# Side-chain swaps in a minibinder against EsiB

The target is EsiB, a bacterial protein that binds secretory immunoglobulin A.

Target sequence: MRNFMRTTLLACVLSLCPVASGSAGPVEDGTLAFVRGDYATALRLLRPLAEQGDAKAQFNLGVMYVRGAGVPRDHVVAHKWLNLAANRYPASEENWRIKTTKLRKVIATLMTPAQIAEAQRLAREWKPKKK

Starting minibinder, 65 residues: EEEEEEREEEVEIDPSIVEALAELIGSEDDEEELEEFLEEYGLDAETLEAVLDYVIEILAAQQLQ

Predicted starting complex, target first:
Amino acid sequence: MRNFMRTTLLACVLSLCPVASGSAGPVEDGTLAFVRGDYATALRLLRPLAEQGDAKAQFNLGVMYVRGAGVPRDHVVAHKWLNLAANRYPASEENWRIKTTKLRKVIATLMTPAQIAEAQRLAREWKPKKK
Amino acid sequence: EEEEEEREEEVEIDPSIVEALAELIGSEDDEEELEEFLEEYGLDAETLEAVLDYVIEILAAQQLQ
Repeated sequence: MRNFMRTTLLACVLSLCPVASGSAGPVEDGTLAFVRGDYATALRLLRPLAEQGDAKAQFNLGVMYVRGAGVPRDHVVAHKWLNLAANRYPASEENWRIKTTKLRKVIATLMTPAQIAEAQRLAREWKPKKK
Repeated sequence: EEEEEEREEEVEIDPSIVEALAELIGSEDDEEELEEFLEEYGLDAETLEAVLDYVIEILAAQQLQ
């Protein structure tokens, strides 16, 4: 009885409810996909938004590189995305800026000084993509 | 097909370390306590990566709240 009834109800609810919900946009959909373990969907939704400068998308893409979720683990790329995210949160999300900065510091303890310098260079050279 | 997730295979890690690191990262307190935690526990890279996998789940769940 693990998930038969829940799986059926979830499928029915999703097909009937998505139109009616005042749900969030593609960043929130990508975050949900990541939490659910649907990394292919998460990447498809989050990567374009991260490239456009969305801080929450950049945070989530960064943590996907920390875990190797849908991408190979890469601390340099993770550090880059977390650095970008920390610099792009609005003032109303100071708590997430702080969390992101702290997570980046923990990741940095796994990196050599050369890797940190490379990640910092990548963040400095990064430019948001136009839509 | 039911199976434990691969991340759960890292359960030899002390759960209190996961909770402590997640709280330190999630806190708005200054970073000195985080630095002291990392120095005190002295986790090797492989262990810290495994701990971070759990911490990331906690942080991602917080984003959905």

The site is mostly helical. It combines nonpolar target residues, including F34, F59, W96, L103 and V106, with basic ones such as R67, R73, K99, K102 and K105. The binder is acidic and has three helices. Every structure and binding effect described here is computed rather than measured.

Each mutant is made from the working design, meaning the best so far, and compared with it. All swaps are in the binder.

## I56->V

Taken alone, the I56->V mutant is predicted to bind more tightly than the starting design. In helix 3, isoleucine touches target F34, V63, V66 and R67. Valine, one carbon smaller, gives up F34 for target L103 and keeps the rest, which suggests a better fit in this largely nonpolar patch. V56 enters the working design.

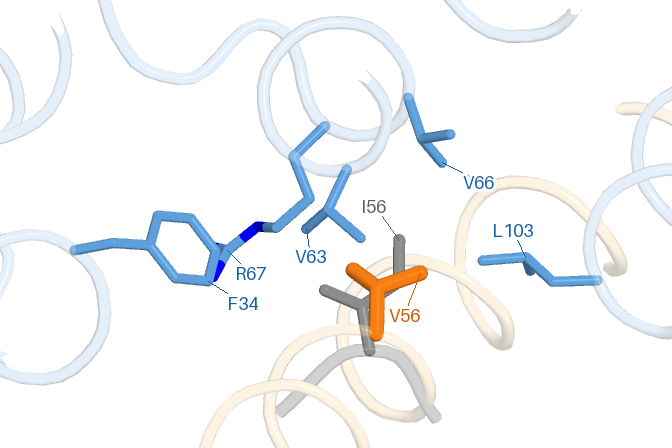
I56->V, with the old side chain gray, the new one orange, and target F34, V63, V66, R67 and L103 blue. The close-ups each come from a single predicted structure, whose polar contacts are dashed; the description keeps to bonds found in a majority of the models.

## L48->W

L48->W leaves a weaker predicted binder. The helix 3 leucine lies against target V106 and L110, whereas tryptophan keeps only L110, and neighboring binder E49 loses target R73 and H75. The large ring may fit poorly here. L48 stays.

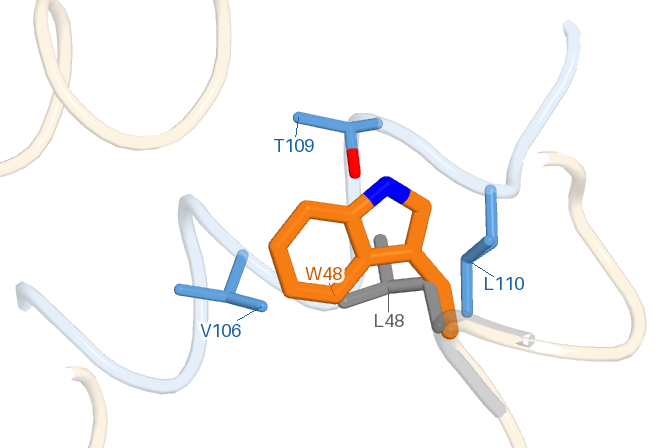
L48->W beside target V106, T109 and L110.

## E10->R

The swap modeled here is E10->R, and it appears to leave binding about the same. Neither side chain makes a lasting target contact from this loop, which probably explains why reversing the charge matters so little. E10 stays.

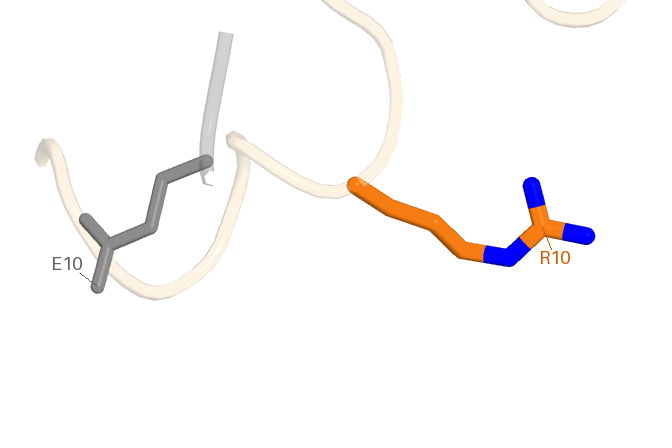
E10->R, with the old binder laid onto the new pose and no target residue close enough to draw.

## E57->D

Predicted affinity after E57->D: essentially unchanged. Both acids rest against target R67 and form a salt bridge with it, so the shorter side chain seems sufficient at this helix 3 position. The working design keeps E57.

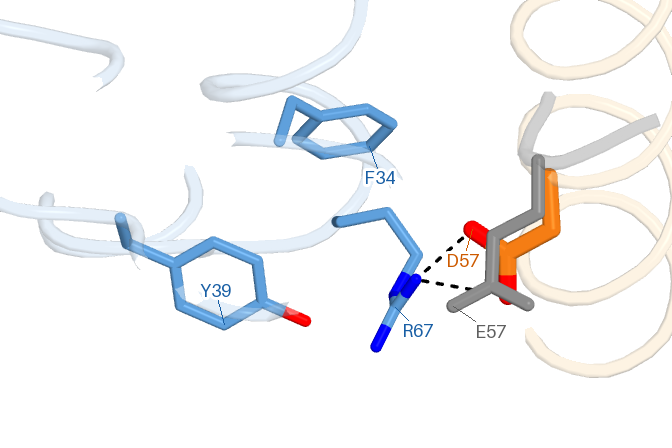
E57->D with target F34, Y39 and R67.

## S27->Y

On its own, S27->Y is expected to loosen binding. The loop serine hydrogen-bonds to target K102 through both backbone and side chain. Tyrosine only grazes target L16, and the binder shifts, picking up other contacts while its L24 and I25 lose K102. A small polar residue seems better suited to holding this loop around the lysine, and S27 stays.

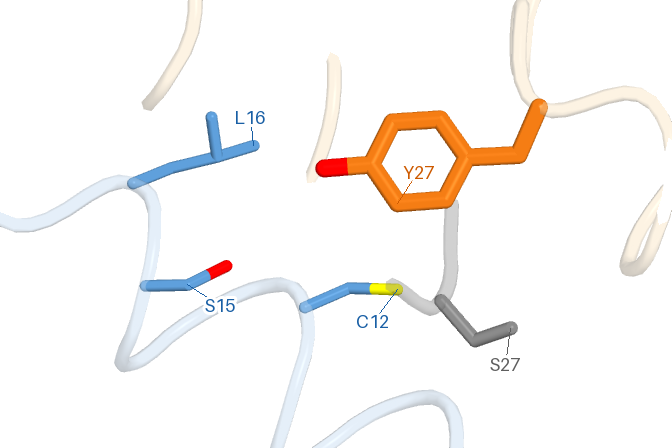
S27->Y near target C12, S15 and L16, with the old binder laid onto the new pose.

## I25->Y, E49->S, D53->W, E57->W

Together, I25->Y, E49->S, D53->W and E57->W leave a far weaker predicted binder, which cannot be placed reliably on the target. Previously, binder I25 sits against target K99, K102, L103 and V106, while the acids pair with target R73 or R67. Lost charge pairing and added bulk are plausible causes, but no swap is isolated. None is kept.

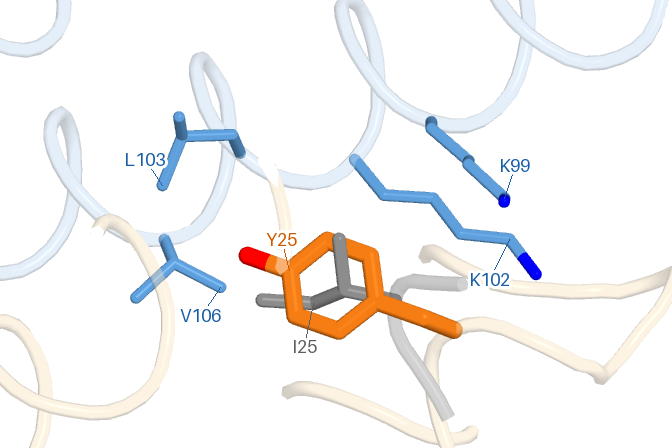
I25->Y among target K99, K102, L103 and V106.

## L24->F, L34->M, L52->A, L64->K

Modeled together, L24->F, L34->M, L52->A and L64->K appear to impair binding severely, leaving the pose uncertain. In the working design, the L24 backbone bonds to target K102, binder L34 and L52 meet target V106, and binder L64 covers target T31, L32 and V35. Shrinking one leucine and charging another may undo nonpolar packing, though the effects cannot be separated. The leucines stay.

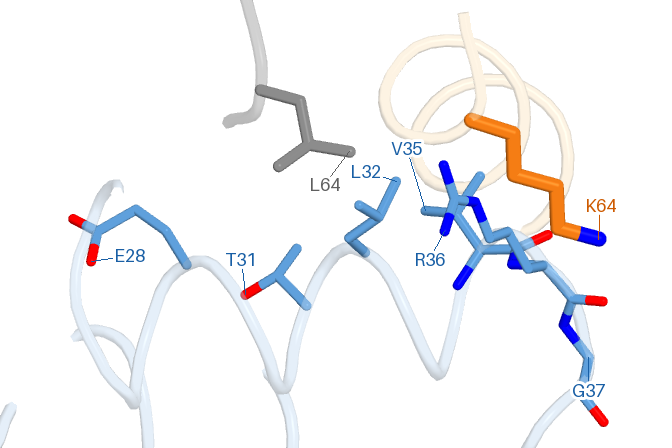
L64->K near target T31, L32 and V35, with the mutant laid onto the earlier pose.

## L48->Y, L52->Y, D53->Q, E57->Y

Computed affinity after L48->Y, L52->Y, D53->Q and E57->Y: greatly reduced. No dependable arrangement of the complex emerges. The original leucines contact target V106, and the acids pair with target R73 and R67, so crowding and lost salt bridges could both contribute. The mutant is dropped.

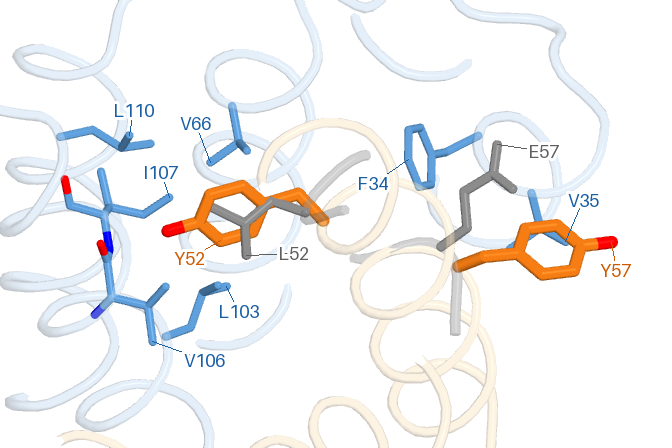
L52->Y and E57->Y laid onto the earlier pose, with target residues including F34, V66, V106 and L110.

## E19->Y

By itself, the E19->Y mutant is predicted to bind about as tightly as the working design. Neither residue engages the target consistently from this helix 1 position, so the ring seems to add nothing. E19 stays.

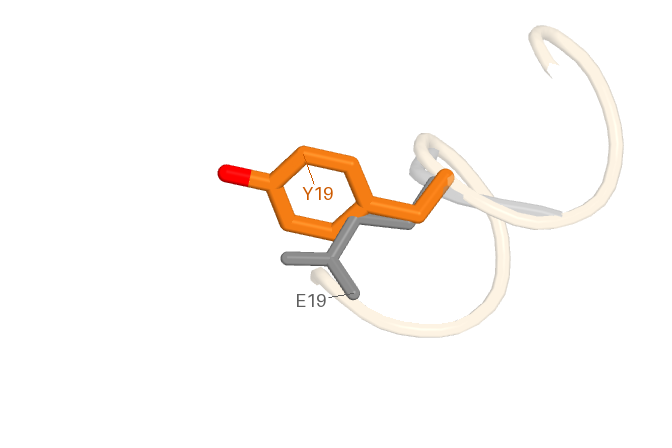
E19->Y, with no target residue near enough to draw.

## Q63->L

Q63->L leaves a comparable predicted binder. Near the end of helix 3, glutamine hydrogen-bonds to target N60 and touches target W96. Leucine loses the bond but lies against target T31, K56, F59 and W96, and this wider packing may compensate. Q63 stays.

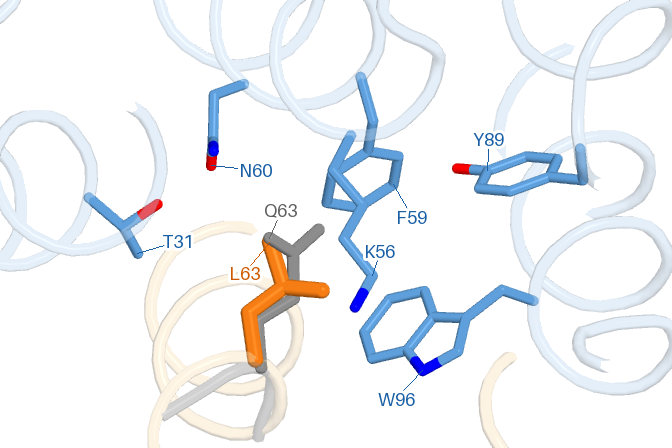
Q63->L among target T31, K56, F59, N60 and W96.

## E49->T

Here E49->T is modeled, and binding appears largely unaffected. Threonine still touches target R73 from helix 3, but lacks glutamate's salt bridge to it and hydrogen bond to target H75. Those bonds seem dispensable in this setting. The swap is not carried forward.

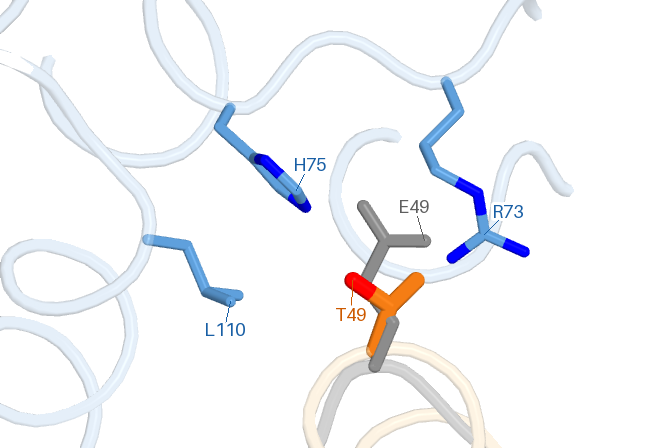
E49->T with target R73, H75 and L110.

## Q63->M

Expected affinity after Q63->M: about the same. Methionine keeps target W96 and trades the hydrogen bond to target N60 for contact with target K56 and F59. As with leucine, packing seems to balance the lost bond. Q63 remains.

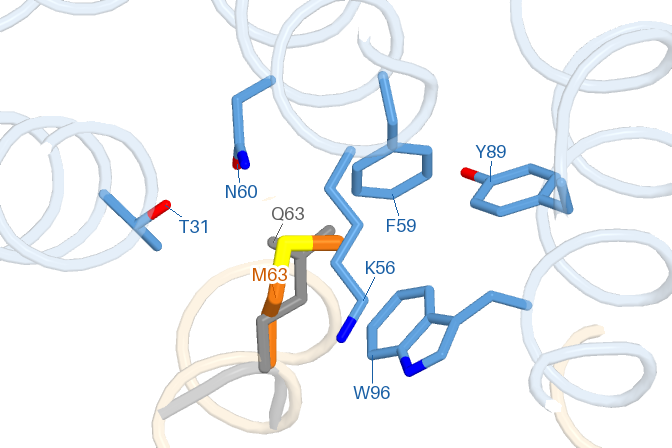
Q63->M among target K56, F59, N60 and W96.

## Q62->M

Taken alone, Q62->M is predicted to tighten binding. Both side chains lean on target W96 from helix 3. Glutamine's hydrogen bond to target K99 disappears, and the backbone of binder G26 bonds to that lysine instead. Flexible, nonpolar methionine may suit the tryptophan ring better while freeing K99 for a new partner. M62 joins the working design.

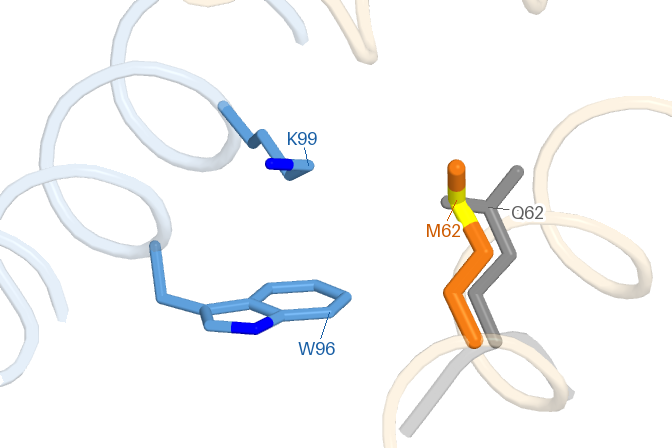
Q62->M with target W96 and K99, the old binder laid onto the new pose.

## I13->Q, E31->T, L52->K, M62->W

In combination, I13->Q, E31->T, L52->K and M62->W leave a much weaker predicted binder with no trustworthy placement. Beforehand, binder I13 has no stable partner, E31 pairs with target K105, L52 meets target V106, and M62 meets target W96. Putting lysine into nonpolar surroundings could be costly, but the other swaps may share the blame. All are discarded.

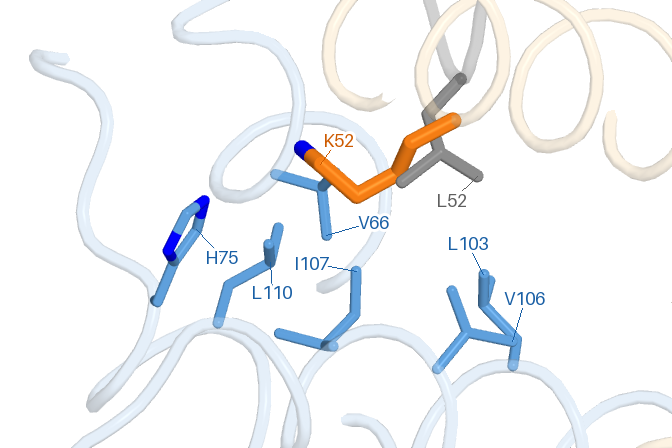
L52->K among target V66, H75, L103, V106, I107 and L110.

## E28->D, E35->M, A45->P, E49->Q

Modeled as a set, E28->D, E35->M, A45->P and E49->Q appear to enhance binding. In the loop, D28 exchanges glutamate's contact with target N95 for a salt bridge to target K99. Binder Q49 keeps the hydrogen bond to target H75 and adds one to the backbone of target V66, plausibly because an amide can donate a hydrogen bond where a carboxylate cannot. Binder M35 and P45, like their predecessors, only brush the target. No single swap can be credited, and all enter the working design.

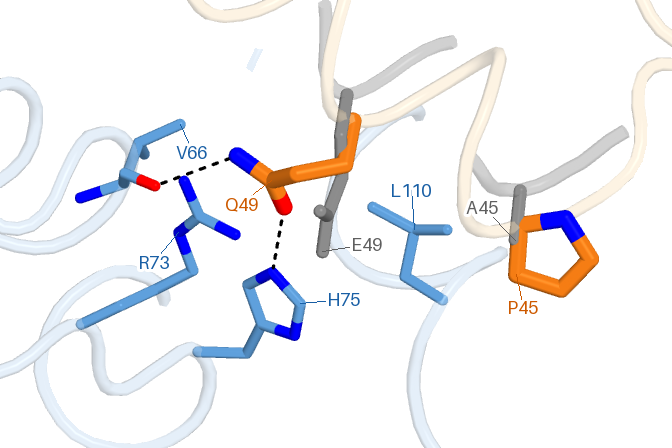
E49->Q and A45->P with target V66, R73, H75 and L110.

## M35->D

Predicted affinity after M35->D: reduced. Methionine skims target K105 and T109 from helix 2, while aspartate forms a salt bridge with K105. However, binder L38 loses target V106, and binder V56 loses target V66. Aspartate is short and a poor helix former, so it may disturb packing worth more than the bridge. M35 stays.

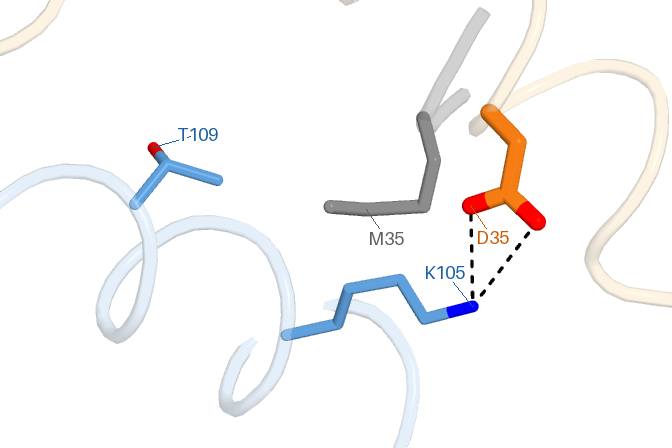
M35->D beside target K105 and T109.

## The final design

The best design carries E28->D, E35->M, A45->P, E49->Q, I56->V and Q62->M, and is predicted to bind far better than the start, with a confidently modeled interface.

Final sequence: EEEEEEREEEVEIDPSIVEALAELIGSDDDEEELMEFLEEYGLDPETLQAVLDYVVEILAAMQLQ

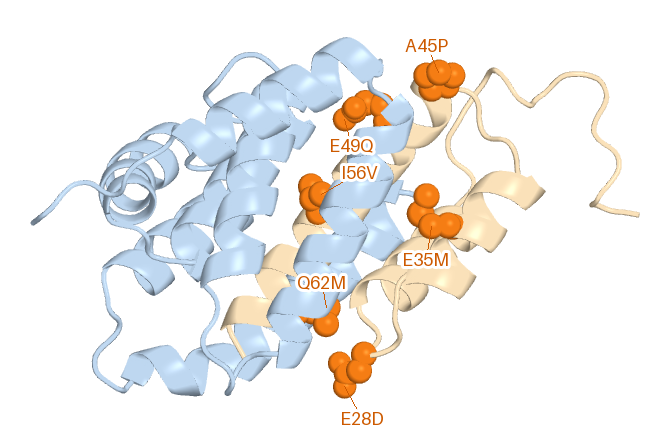
The final complex, with the target pale blue, the binder pale orange, and side chains that differ from the start as orange spheres.

## What EsiB wants from a binder

The predictions favor moderately sized aliphatic side chains around target L103 and V106, supplied by binder I25, L34, L38, L48, L52 and V56. Further along helix 3, they favor methionine at 62 against target W96, while binder L64 covers target T31, L32 and V35. Binder position 63 accepts glutamine, leucine or methionine.

Around this core, the favored design meets the target's basic residues with acids and backbone oxygens. The binder's 24 to 29 stretch, including the small S27, holds target K99 and K102. Binder E31 pairs with target K105, D53 with target R73, and either acid at 57 with target R67. Binder position 49 needs no charge, and positions 10 and 19 seem indifferent to the swaps tried.

The predictions argue against tryptophan at binder position 48, tyrosine at 27 and aspartate at 35, where a new salt bridge comes with lost packing. They most strongly disfavor combinations that put aromatic, very small or charged residues into the aliphatic core while also changing its other interface residues.